# Reading an antibody interface with a MarR-type protein

Target, an HTH marR-type domain-containing protein from Bacillota: MNNTLELLFSGQQFKKLYEKKCHQISEKYGLTKLEIEILLFLENNKQYDTAKDIVDLKFFAKSHVSKAITSLITKGYLHSNHDSMDRRCVHLKISDYAKPLLEEAKEMRKNLLMIIFKDISLEERKLMAIVAKKLSKNINEAIENEE

Starting antibody Fv, VH and VL: VH: DVQLQESGPSLVKPSQTLSLTCSVTGDSVTSGFWSWIRKFPGNRLEYMGYVIYKGKTGYNPSLKSRISITRDTSKNQYYLDLNSVTTEDTATYYCANLPRDYWGQGTLVTVSA VL: DIVLTQSPATLSVTPGNSVSLSCRASQSIYSFLHWYQQKSHESPRLLIKAASTRVSGIPSRFSGSGSGTDFTLSINSVETEDFGMYFCQQFKSLPPTFGGGTKLEIK

The predicted pose of the binder on its target:
């Protein structure tokens, strides 16, 4: 069996599992999966607090991210503020009111990681991260060349 | 639809523990943001505290030594215990699910000898 | 601890006139502020969320503005049903504290 196809199939299965786990949180708090992911990204990556960072690092569609940020601001989970030096740059702040949601989502992700990495050593996880970076770089270059 | 209903005594003596129950229908107390809020006779509102996922709590610092909020997921209820009450604890007590703007009707608790 | 100061404590108005209610925070709360209305013998009701977003079903004569430390609730052409208490609540930091309230009463 082709190892490249097996890796791709595992990624689709992970996405399906993640969506099932996320659904209950999504229903409880009235948030979309993308809205939850944006809040988790900002919580876990405090050095990255702009919409551009989210688009660049998560490979989401720019229009979907913009819409989700607007929705989160309207729901009271986010505040946006223009950078004092560059008015095109918008910074995002999470309300502490998001803490119950974020704690529940972090626990869900922790449990998901325990399931996925059962019997996978720390060394194997480090190698997986290195390989994933290389694959991501090659895929991005191929996408850019198709343009 | 989510509905919340407070229950408990309407009269409590000074130095005793005030104990209230919030019964919830239409949603589960296993997760979410479940609050106790009170309104004093002068119409001032005070946020008392909350219980969230895994029973974690957060309390108003002014009450932290006297307040306990717990829940029973099998009965779908959550509770307020306020120890060592005085006449200054006389208020209308509300349970609420915020920010979703679901409130109980409120229950007046009078503290007097 | 974030303190919210509402002013005035009481505001007397003739129906048909417009009013503004002030809420000032002791530190920046960005736009993490709600406005509630509470009529006699009723539970509080959310009017404006996140400083400026009117809740569905709330009349358009209610509007909110401000960010940082200074916030305003405006009621254009006050109606008799609008009399009662108005509270701001910050939700930047837990616990989500309330202001002292403004009583809107008939002049």
């Amino acid at each position: 069996m082709n190892n490249t196809l097996e890796l791709l199939f595992s990624g689709q299965q992970f996405k399906k599992l993640y969506e099932k786990k996320c659904h209950q949180i999504s229903e409880k708090y009235g948030l979309t999966k993308l809205e939850i992911e944006i809040l988790l990204f900002l919580e876990n990556n405090k050095q990255y607090d702009t919409a551009k960072d989210i688009v660049d690092l998560k490979f989401f569609a720019k229009s979907h991210v913009s819409k989700a940020i607007t929705s989160l601001i309207t729901k009271g989970y986010l505040h946006s503020n223009h950078d004092s030096m560059d008015r095109r740059c918008v910074h995002l702040k999470i309300s502490d009111y998001a803490k119950p949601l974020l704690e529940e989502a972090k626990e869900m992700r922790k449990n998901l990681l325990m399931i996925i990495f059962k019997d996978i050593s720390l060394e194997e996880r480090k190698l997986m991260a290195i390989v994933a970076k290389k694959l991501s770089k090659n895929i991005n270059e191929a996408i850019e060349n198709e343009e | 639809d989510v509905q919340l209903q407070e229950s408990g005594p309407s009269l409590v003596k000074p130095s005793q523990t005030l104990s209230l129950t919030c019964s919830v229908t239409g949603d589960s107390v296993t997760s979410g943001f479940w609050s106790w809020i009170r309104k004093f006779p002068g119409n001032r509102l005070e946020y008392m505290g909350y219980v969230i996922y895994k029973g974690k709590t957060g309390y108003n610092p002014s009450l932290k030594s006297r307040i306990s909020i717990t829940r029973d997921t099998s009965k779908n209820q959550y509770y307020l215990d306020l120890n060592s009450v005085t006449t200054e604890d006389t208020a209308t007590y509300y349970c609420a699910n915020l920010p979703r703007d679901y409130w109980g009707q409120g229950t007046l608790v009078t503290v007097s000898a | 601890d974030i303190v919210l100061t509402q002013s005035p404590a009481t505001l007397s108005v003739t129906p048909g006139n417009s009013v503004s209610l002030s809420c000032r925070a002791s530190q920046s709360i960005y736009s993490f502020l709600h406005w509630y209305q509470q009529k006699s013998h009723e539970s509080p009701r959310l009017l404006i969320k996140a400083a400026s977003t009117r809740v569905s079903g709330i009349p358009s004569r209610f509007s909110g503005s401000g960010s940082g430390t200074d916030f305003t609730l405006s009621i254009n052409s006050v109606e008799t049903e609008d009399f009662g208490m108005y509270f701001c609540q910050q939700f930047k930091s837990l616990p989500p504290t309330f202001g002292g309230g403004t009583k809107l009463e008939i002049k």

The site is mostly helical, with some strand and loop. VH meets the target's Lys28, Tyr29 and a helical stretch from Tyr97 to Glu107, while VL covers Thr74 to His79 and Lys93 to Tyr97. Antibody residues carry a VH or VL label and are numbered sequentially along each chain; unlabelled residues are the target's.

Every structure here is predicted, and every verdict on binding comes from those models rather than from measurement. Each mutant is compared with the template, the best design so far.

## VH Y53K

VH Tyr53, in CDR-H2, lies against Glu104 and Glu107. Would you keep a lysine here or drop it?

Prediction: Drop it; binding suffers badly.

No reliable complex emerges. Lysine complements the glutamates in charge, but probably cannot replace the ring's broad packing surface.

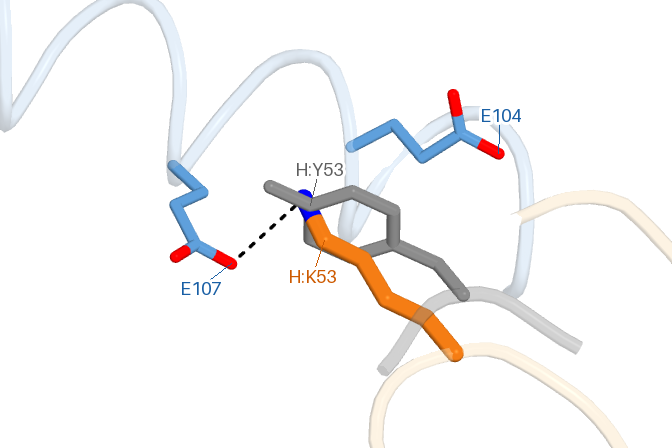
VH Y53K beside Glu104 and Glu107, with the old side chain gray, the new one orange and target residues blue. Here and below, any dashes link polar atoms that lie close in one sampled model; the text counts only contacts that most of the models share.

## VL S93K

VL Ser93, in CDR-L3, only grazes Asp96. Is lysine harmful or helpful?

Prediction: Neither, apparently.

Lysine also just brushes Asp96 and forms no salt bridge, which may be why the charge buys nothing. Elsewhere, CDR-H1 loses its salt bridge and backbone hydrogen bonds to Lys28, while VH Ser31 finds a different hydrogen bond to it.

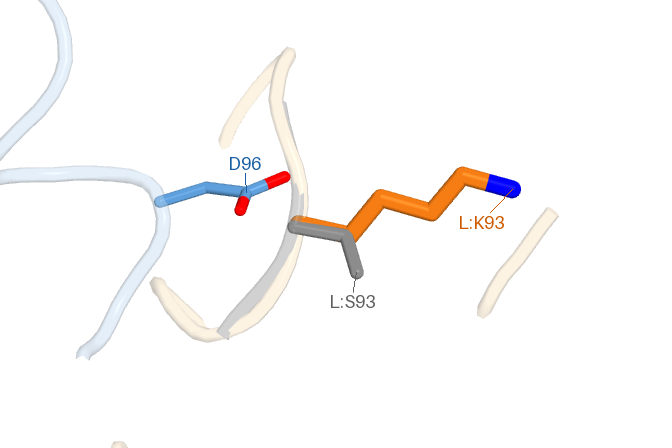
VL S93K near Asp96.

## VH S31F

VH Ser31, in CDR-H1, hydrogen-bonds to Glu104 and has a backbone hydrogen bond with Lys28. What happens to binding with phenylalanine?

Prediction: It gets much weaker.

The mutant has no dependable placement. Phenylalanine lacks the hydroxyl and probably crowds this polar spot.

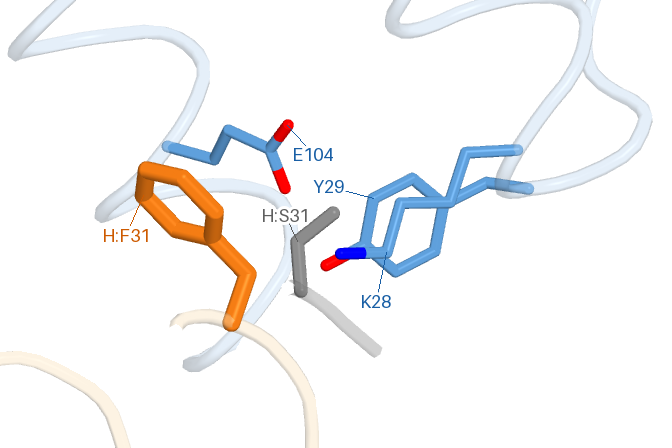
VH S31F with Lys28, Tyr29 and Glu104.

## VH P99L

VH Pro99, in CDR-H3, rests on Tyr97. Would you keep or drop a leucine?

Prediction: Keep it; binding improves greatly.

Leucine reaches Tyr29 as well as Tyr97, plausibly filling hydrophobic space that proline leaves open. Hydrogen bonds also appear from VL Gln89 to Tyr97 and between the VL Leu94 backbone and Asp96. This mutant becomes the template.

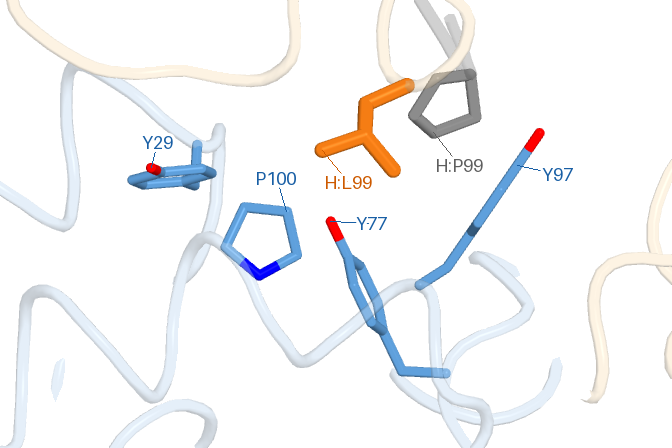
VH P99L among Tyr29, Tyr77, Tyr97 and Pro100.

## VL F91Y/S93N

In CDR-L3, VL Phe91 packs against Gly76, Ser95 and Tyr97, with a backbone hydrogen bond to Ser95; VL Ser93 skims Asp96. Is the tyrosine and asparagine pair harmful or helpful?

Prediction: Helpful, apparently.

Tyrosine preserves those contacts and adds a hydrogen bond to the Gly76 backbone, while asparagine stays marginal. The new bond is a plausible cause, though the pair leaves the credit unresolved. Both substitutions join VH P99L in the template.

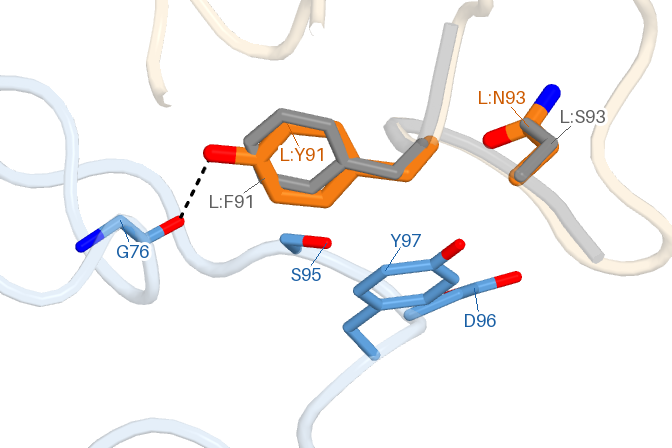
VL F91Y/S93N with Gly76, Ser95, Asp96 and Tyr97.

## VL Y91D/K92G

VL Tyr91 sits against Gly76, Ser95 and Tyr97, and VL Lys92 pairs backbone to backbone with Asp96. What happens if we go with aspartate and glycine?

Prediction: Binding weakens sharply.

No convincing arrangement is found. Aspartate removes the ring and puts negative charge near Asp96, while glycine may loosen the loop. Either could be responsible.

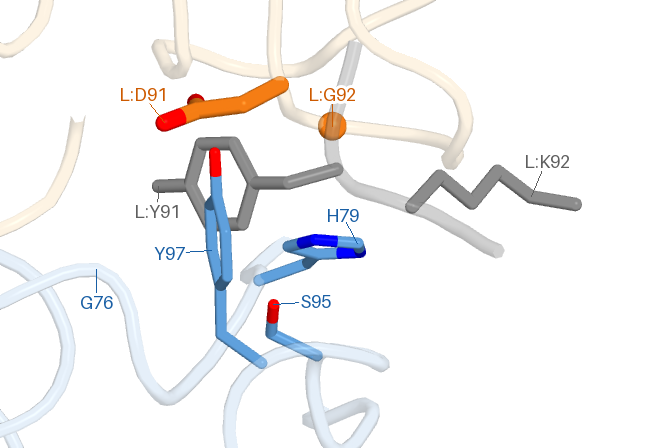
VL Y91D/K92G with Gly76, His79, Ser95 and Tyr97.

## VH F33Q with VL F32Y

VH Phe33, in CDR-H1, covers Tyr97 and Pro100. VL Phe32, in CDR-L1, nestles against Tyr77 to His79 and Lys93 to Ser95. Would you keep or drop glutamine and tyrosine, respectively?

Prediction: Drop them; binding suffers severely.

The placement becomes uncertain. Both substitutions bring polar groups into packed positions, and this mutant cannot separate their effects.

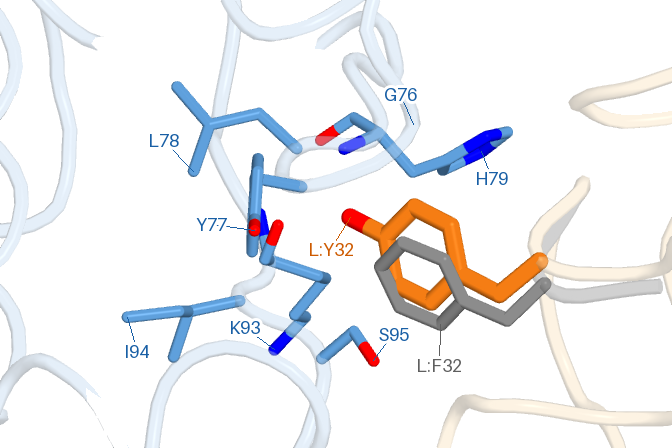
VL F32Y, laid onto the template's pose, with Gly76 to His79 and Lys93 to Ser95.

## VL F32W/L94Y

VL Phe32 lies against the strands carrying His79 and Lys93. VL Leu94, in CDR-L3, touches Asp96, Tyr97 and Lys99. Is enlarging them to tryptophan and tyrosine harmful or helpful?

Prediction: Very harmful, apparently.

No trustworthy complex results. Crowding at either position, or both, is a reasonable guess.

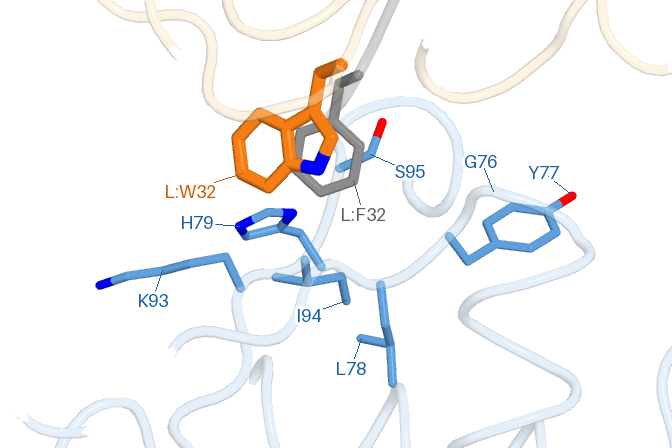
VL F32W, laid onto the template's pose, with Gly76 to His79 and Lys93 to Ser95.

## VL F32Y

VL Phe32 contacts Tyr77 to His79 and Lys93 to Ser95. What happens if the only change is a hydroxyl on its ring?

Prediction: Binding gets far weaker.

This substitution alone abolishes a reliable pose, so it could account for the earlier result with VH F33Q. The niche seems to fit phenylalanine with no room to spare.

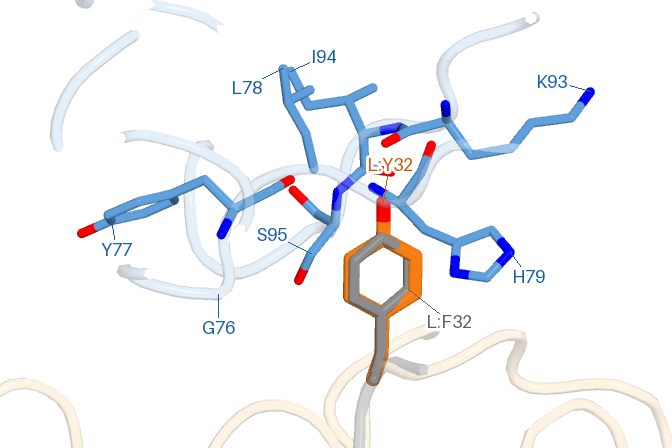
VL F32Y alone, laid onto the template's pose, with Gly76 to His79 and Lys93 to Ser95.

## VL L94R

VL Leu94 packs against Asp96, Tyr97 and Lys99, and its backbone bonds to Asp96. Would you keep or drop an arginine?

Prediction: Drop it; binding suffers heavily.

The model settles on no firm arrangement. Arginine might pair with Asp96, but it also approaches positive Lys99 and probably sacrifices leucine's compact fit.

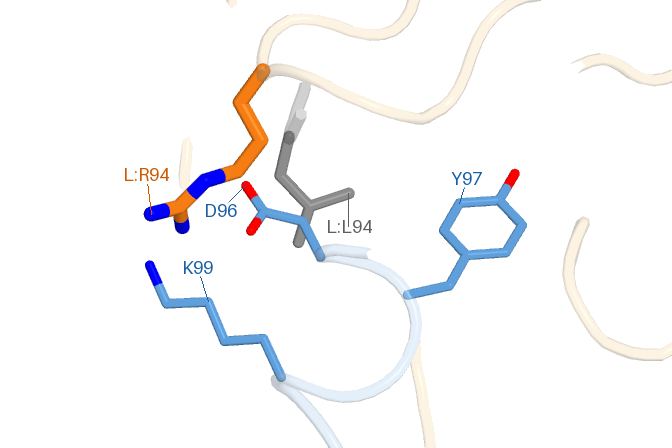
VL L94R, laid onto the template's pose, with Asp96, Tyr97 and Lys99.

## VH K54E with VL Y91F

VH Lys54, in CDR-H2, forms a salt bridge with Glu107, and VL Tyr91 hydrogen-bonds to the Gly76 backbone. Are glutamate and phenylalanine, respectively, harmful or helpful?

Prediction: Strongly harmful, apparently.

The antibody docks differently: VH Glu54 grazes Ala51, and VL Phe91 moves to Thr74 and Lys75. Earlier designs held the original pose with VL Phe91, so repulsion from Glu107 is the likelier culprit, though it is not tested alone.

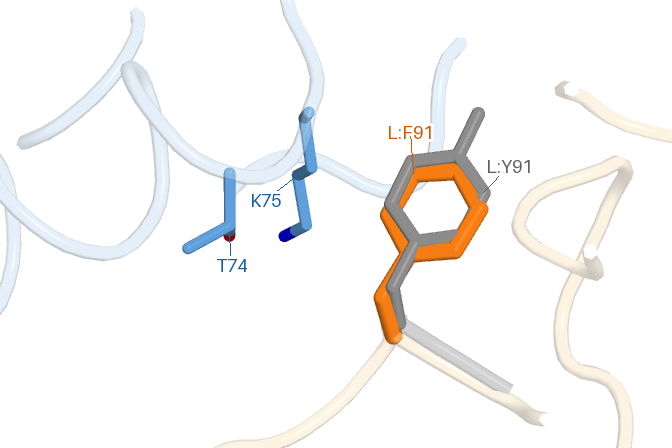
VL Y91F near Thr74 and Lys75, with the old antibody laid onto the new pose.

## VL N93Y

VL Asn93 makes only glancing contact with Asp96. What happens to binding with tyrosine?

Prediction: It drops steeply.

Tyrosine is just as peripheral. New contacts form elsewhere with Ile94, Tyr97 and Lys99, while CDR-H1 loses its salt bridge and backbone bonds to Lys28. VL S93K sheds those too at no evident cost, so the contacts do not explain this decline.

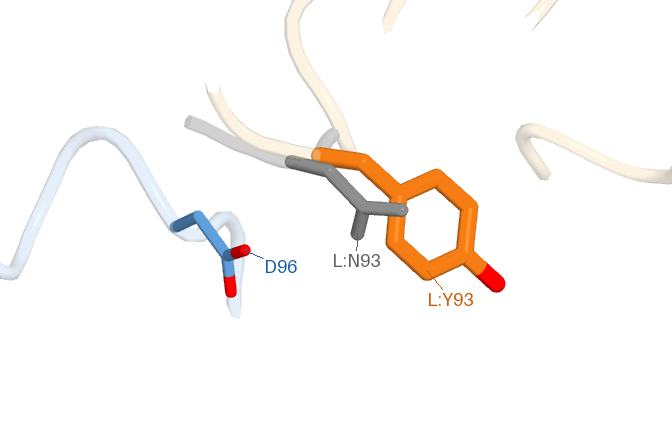
VL N93Y near Asp96.

## VL Y30F

VL Tyr30, in CDR-L1, leans on His79 and Lys93. Would you keep or drop a phenylalanine?

Prediction: Either way; binding hardly shifts.

The ring retains both partners, suggesting that the hydroxyl is dispensable, and VH Ile52 picks up Glu103. The template keeps its tyrosine.

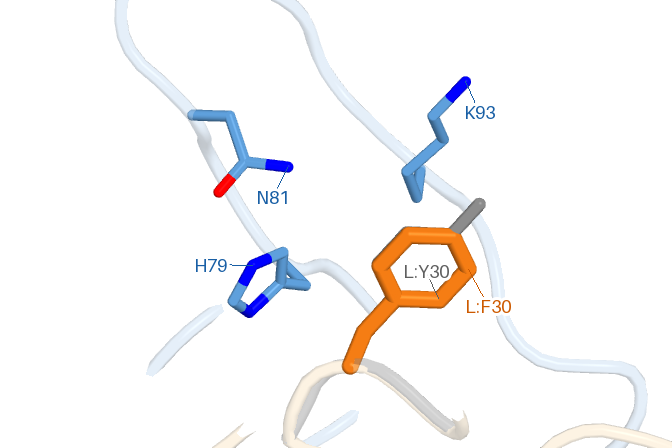
VL Y30F with His79, Asn81 and Lys93.

## VL K49R/L94S

Framework residue VL Lys49 touches Lys75, and VL Leu94 meets Asp96, Tyr97 and Lys99. Is the arginine and serine pair harmful or helpful?

Prediction: Very harmful, apparently.

No credible pose appears. Serine would give up much of leucine's packing, but the bulkier arginine may share the blame.

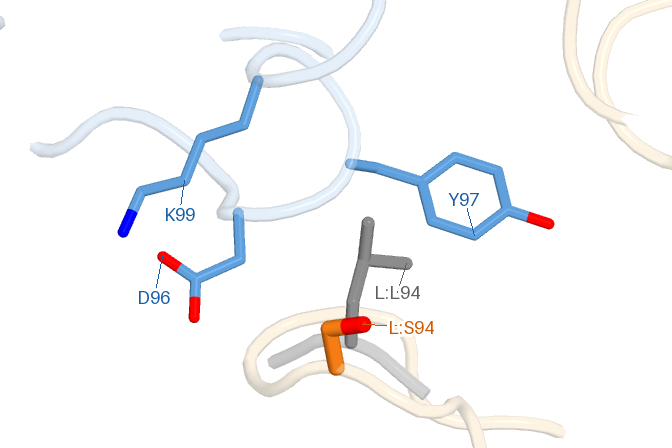
VL L94S with Asp96, Tyr97 and Lys99.

## VL F32Y/N93S

VL Phe32 occupies its niche between Leu78 and Ile94, and VL Asn93 skims Asp96. What happens when tyrosine at the first accompanies a return to serine at the second?

Prediction: Binding gets much weaker.

Again the complex is unresolved. VL F32Y does this by itself, so we learn only that serine does not rescue it.

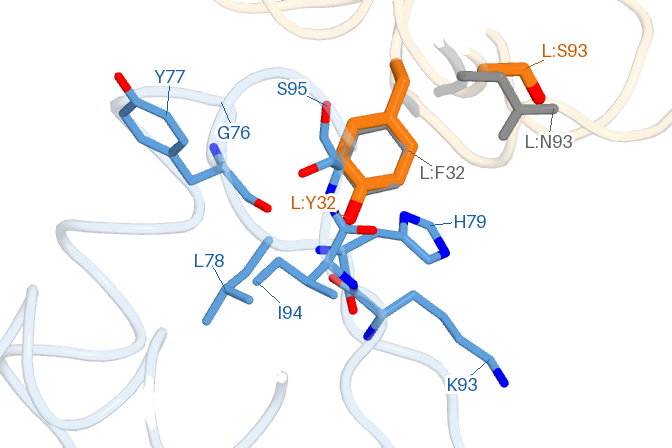
VL F32Y/N93S, laid onto the template's pose, with Gly76 to His79 and Lys93 to Ser95.

## VH Y53R

VH Tyr53 still spans Glu104 and Glu107. Would you keep or drop an arginine?

Prediction: Drop it; binding suffers.

Arginine packs against Glu104 and forms a salt bridge with Glu107, yet falls short. Its flat guanidinium may imitate a ring better than lysine can, but both results suggest that shape outweighs charge here.

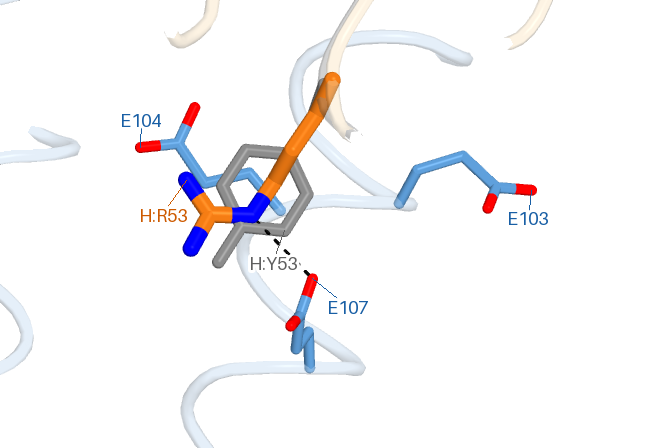
VH Y53R with Glu103, Glu104 and Glu107.

## VL Y91H

VL Tyr91 packs against Gly76, Ser95 and Tyr97 and hydrogen-bonds to the Gly76 backbone. Is histidine harmful or helpful?

Prediction: Neither, apparently.

Histidine keeps the bonds to Gly76 and Ser95 and the packing against Tyr97, so a smaller ring with a donor seems sufficient. Elsewhere the changes are mixed: VH Arg100 gains Glu27 and Tyr29, for instance, while VL Leu94 loses Lys99. The template is unchanged.

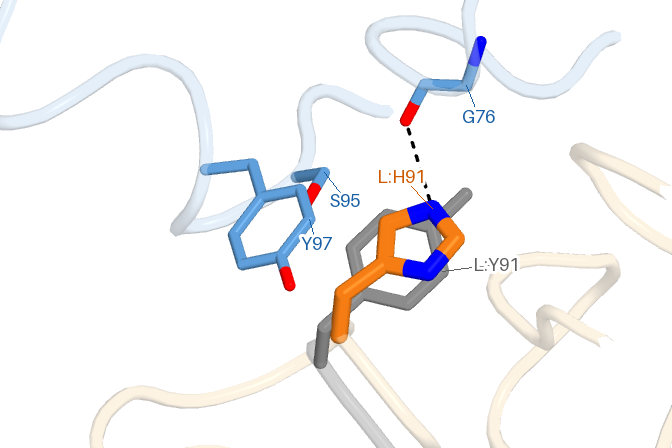
VL Y91H with Gly76, Ser95 and Tyr97.

## The resulting design

The best design combines VH P99L with VL F91Y/S93N. It is predicted to bind far better than the start, with moderate confidence in the modelled interface.

Its sequence: VH: DVQLQESGPSLVKPSQTLSLTCSVTGDSVTSGFWSWIRKFPGNRLEYMGYVIYKGKTGYNPSLKSRISITRDTSKNQYYLDLNSVTTEDTATYYCANLLRDYWGQGTLVTVSA VL: DIVLTQSPATLSVTPGNSVSLSCRASQSIYSFLHWYQQKSHESPRLLIKAASTRVSGIPSRFSGSGSGTDFTLSINSVETEDFGMYFCQQYKNLPPTFGGGTKLEIK

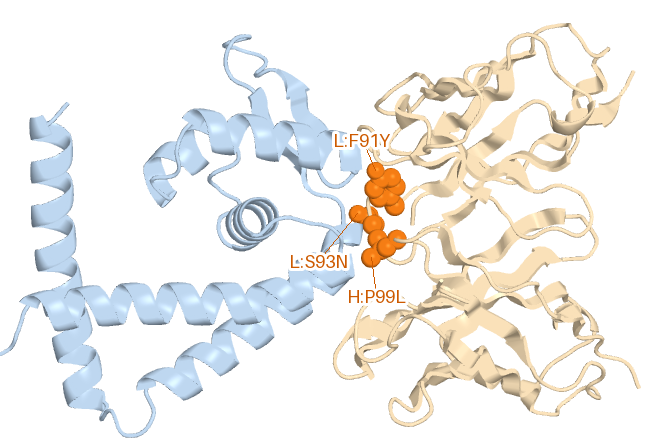
The whole complex, with the target pale blue, the antibody pale orange and the side chains that differ from the start as orange spheres.

## What this target wants

The predictions favor close packing around Tyr97. Leucine at VH 99 links it to Tyr29 and gives the clearest gain. VH Phe33 and VL Pro96 also flank it, though neither is tested alone. VL 91 suits a ring that can donate a hydrogen bond to Gly76, either tyrosine or histidine.

They also favor phenylalanine at VL 32 and leucine at VL 94: every mutant altering either fares much worse, and VL F32Y and VL L94R do so alone. Along the acidic helix, they favor small, polar VH Ser31 and aromatic VH Tyr53, with VH Lys54 and VH Lys56 supplying salt bridges to Glu107 and Glu103.

VL 30 accepts tyrosine or phenylalanine, whereas VL 93, despite its slight contact, tolerates lysine but not tyrosine. The models argue against enlarging snug side chains, trading packing for charge and, more tentatively, placing an acid opposite Glu107.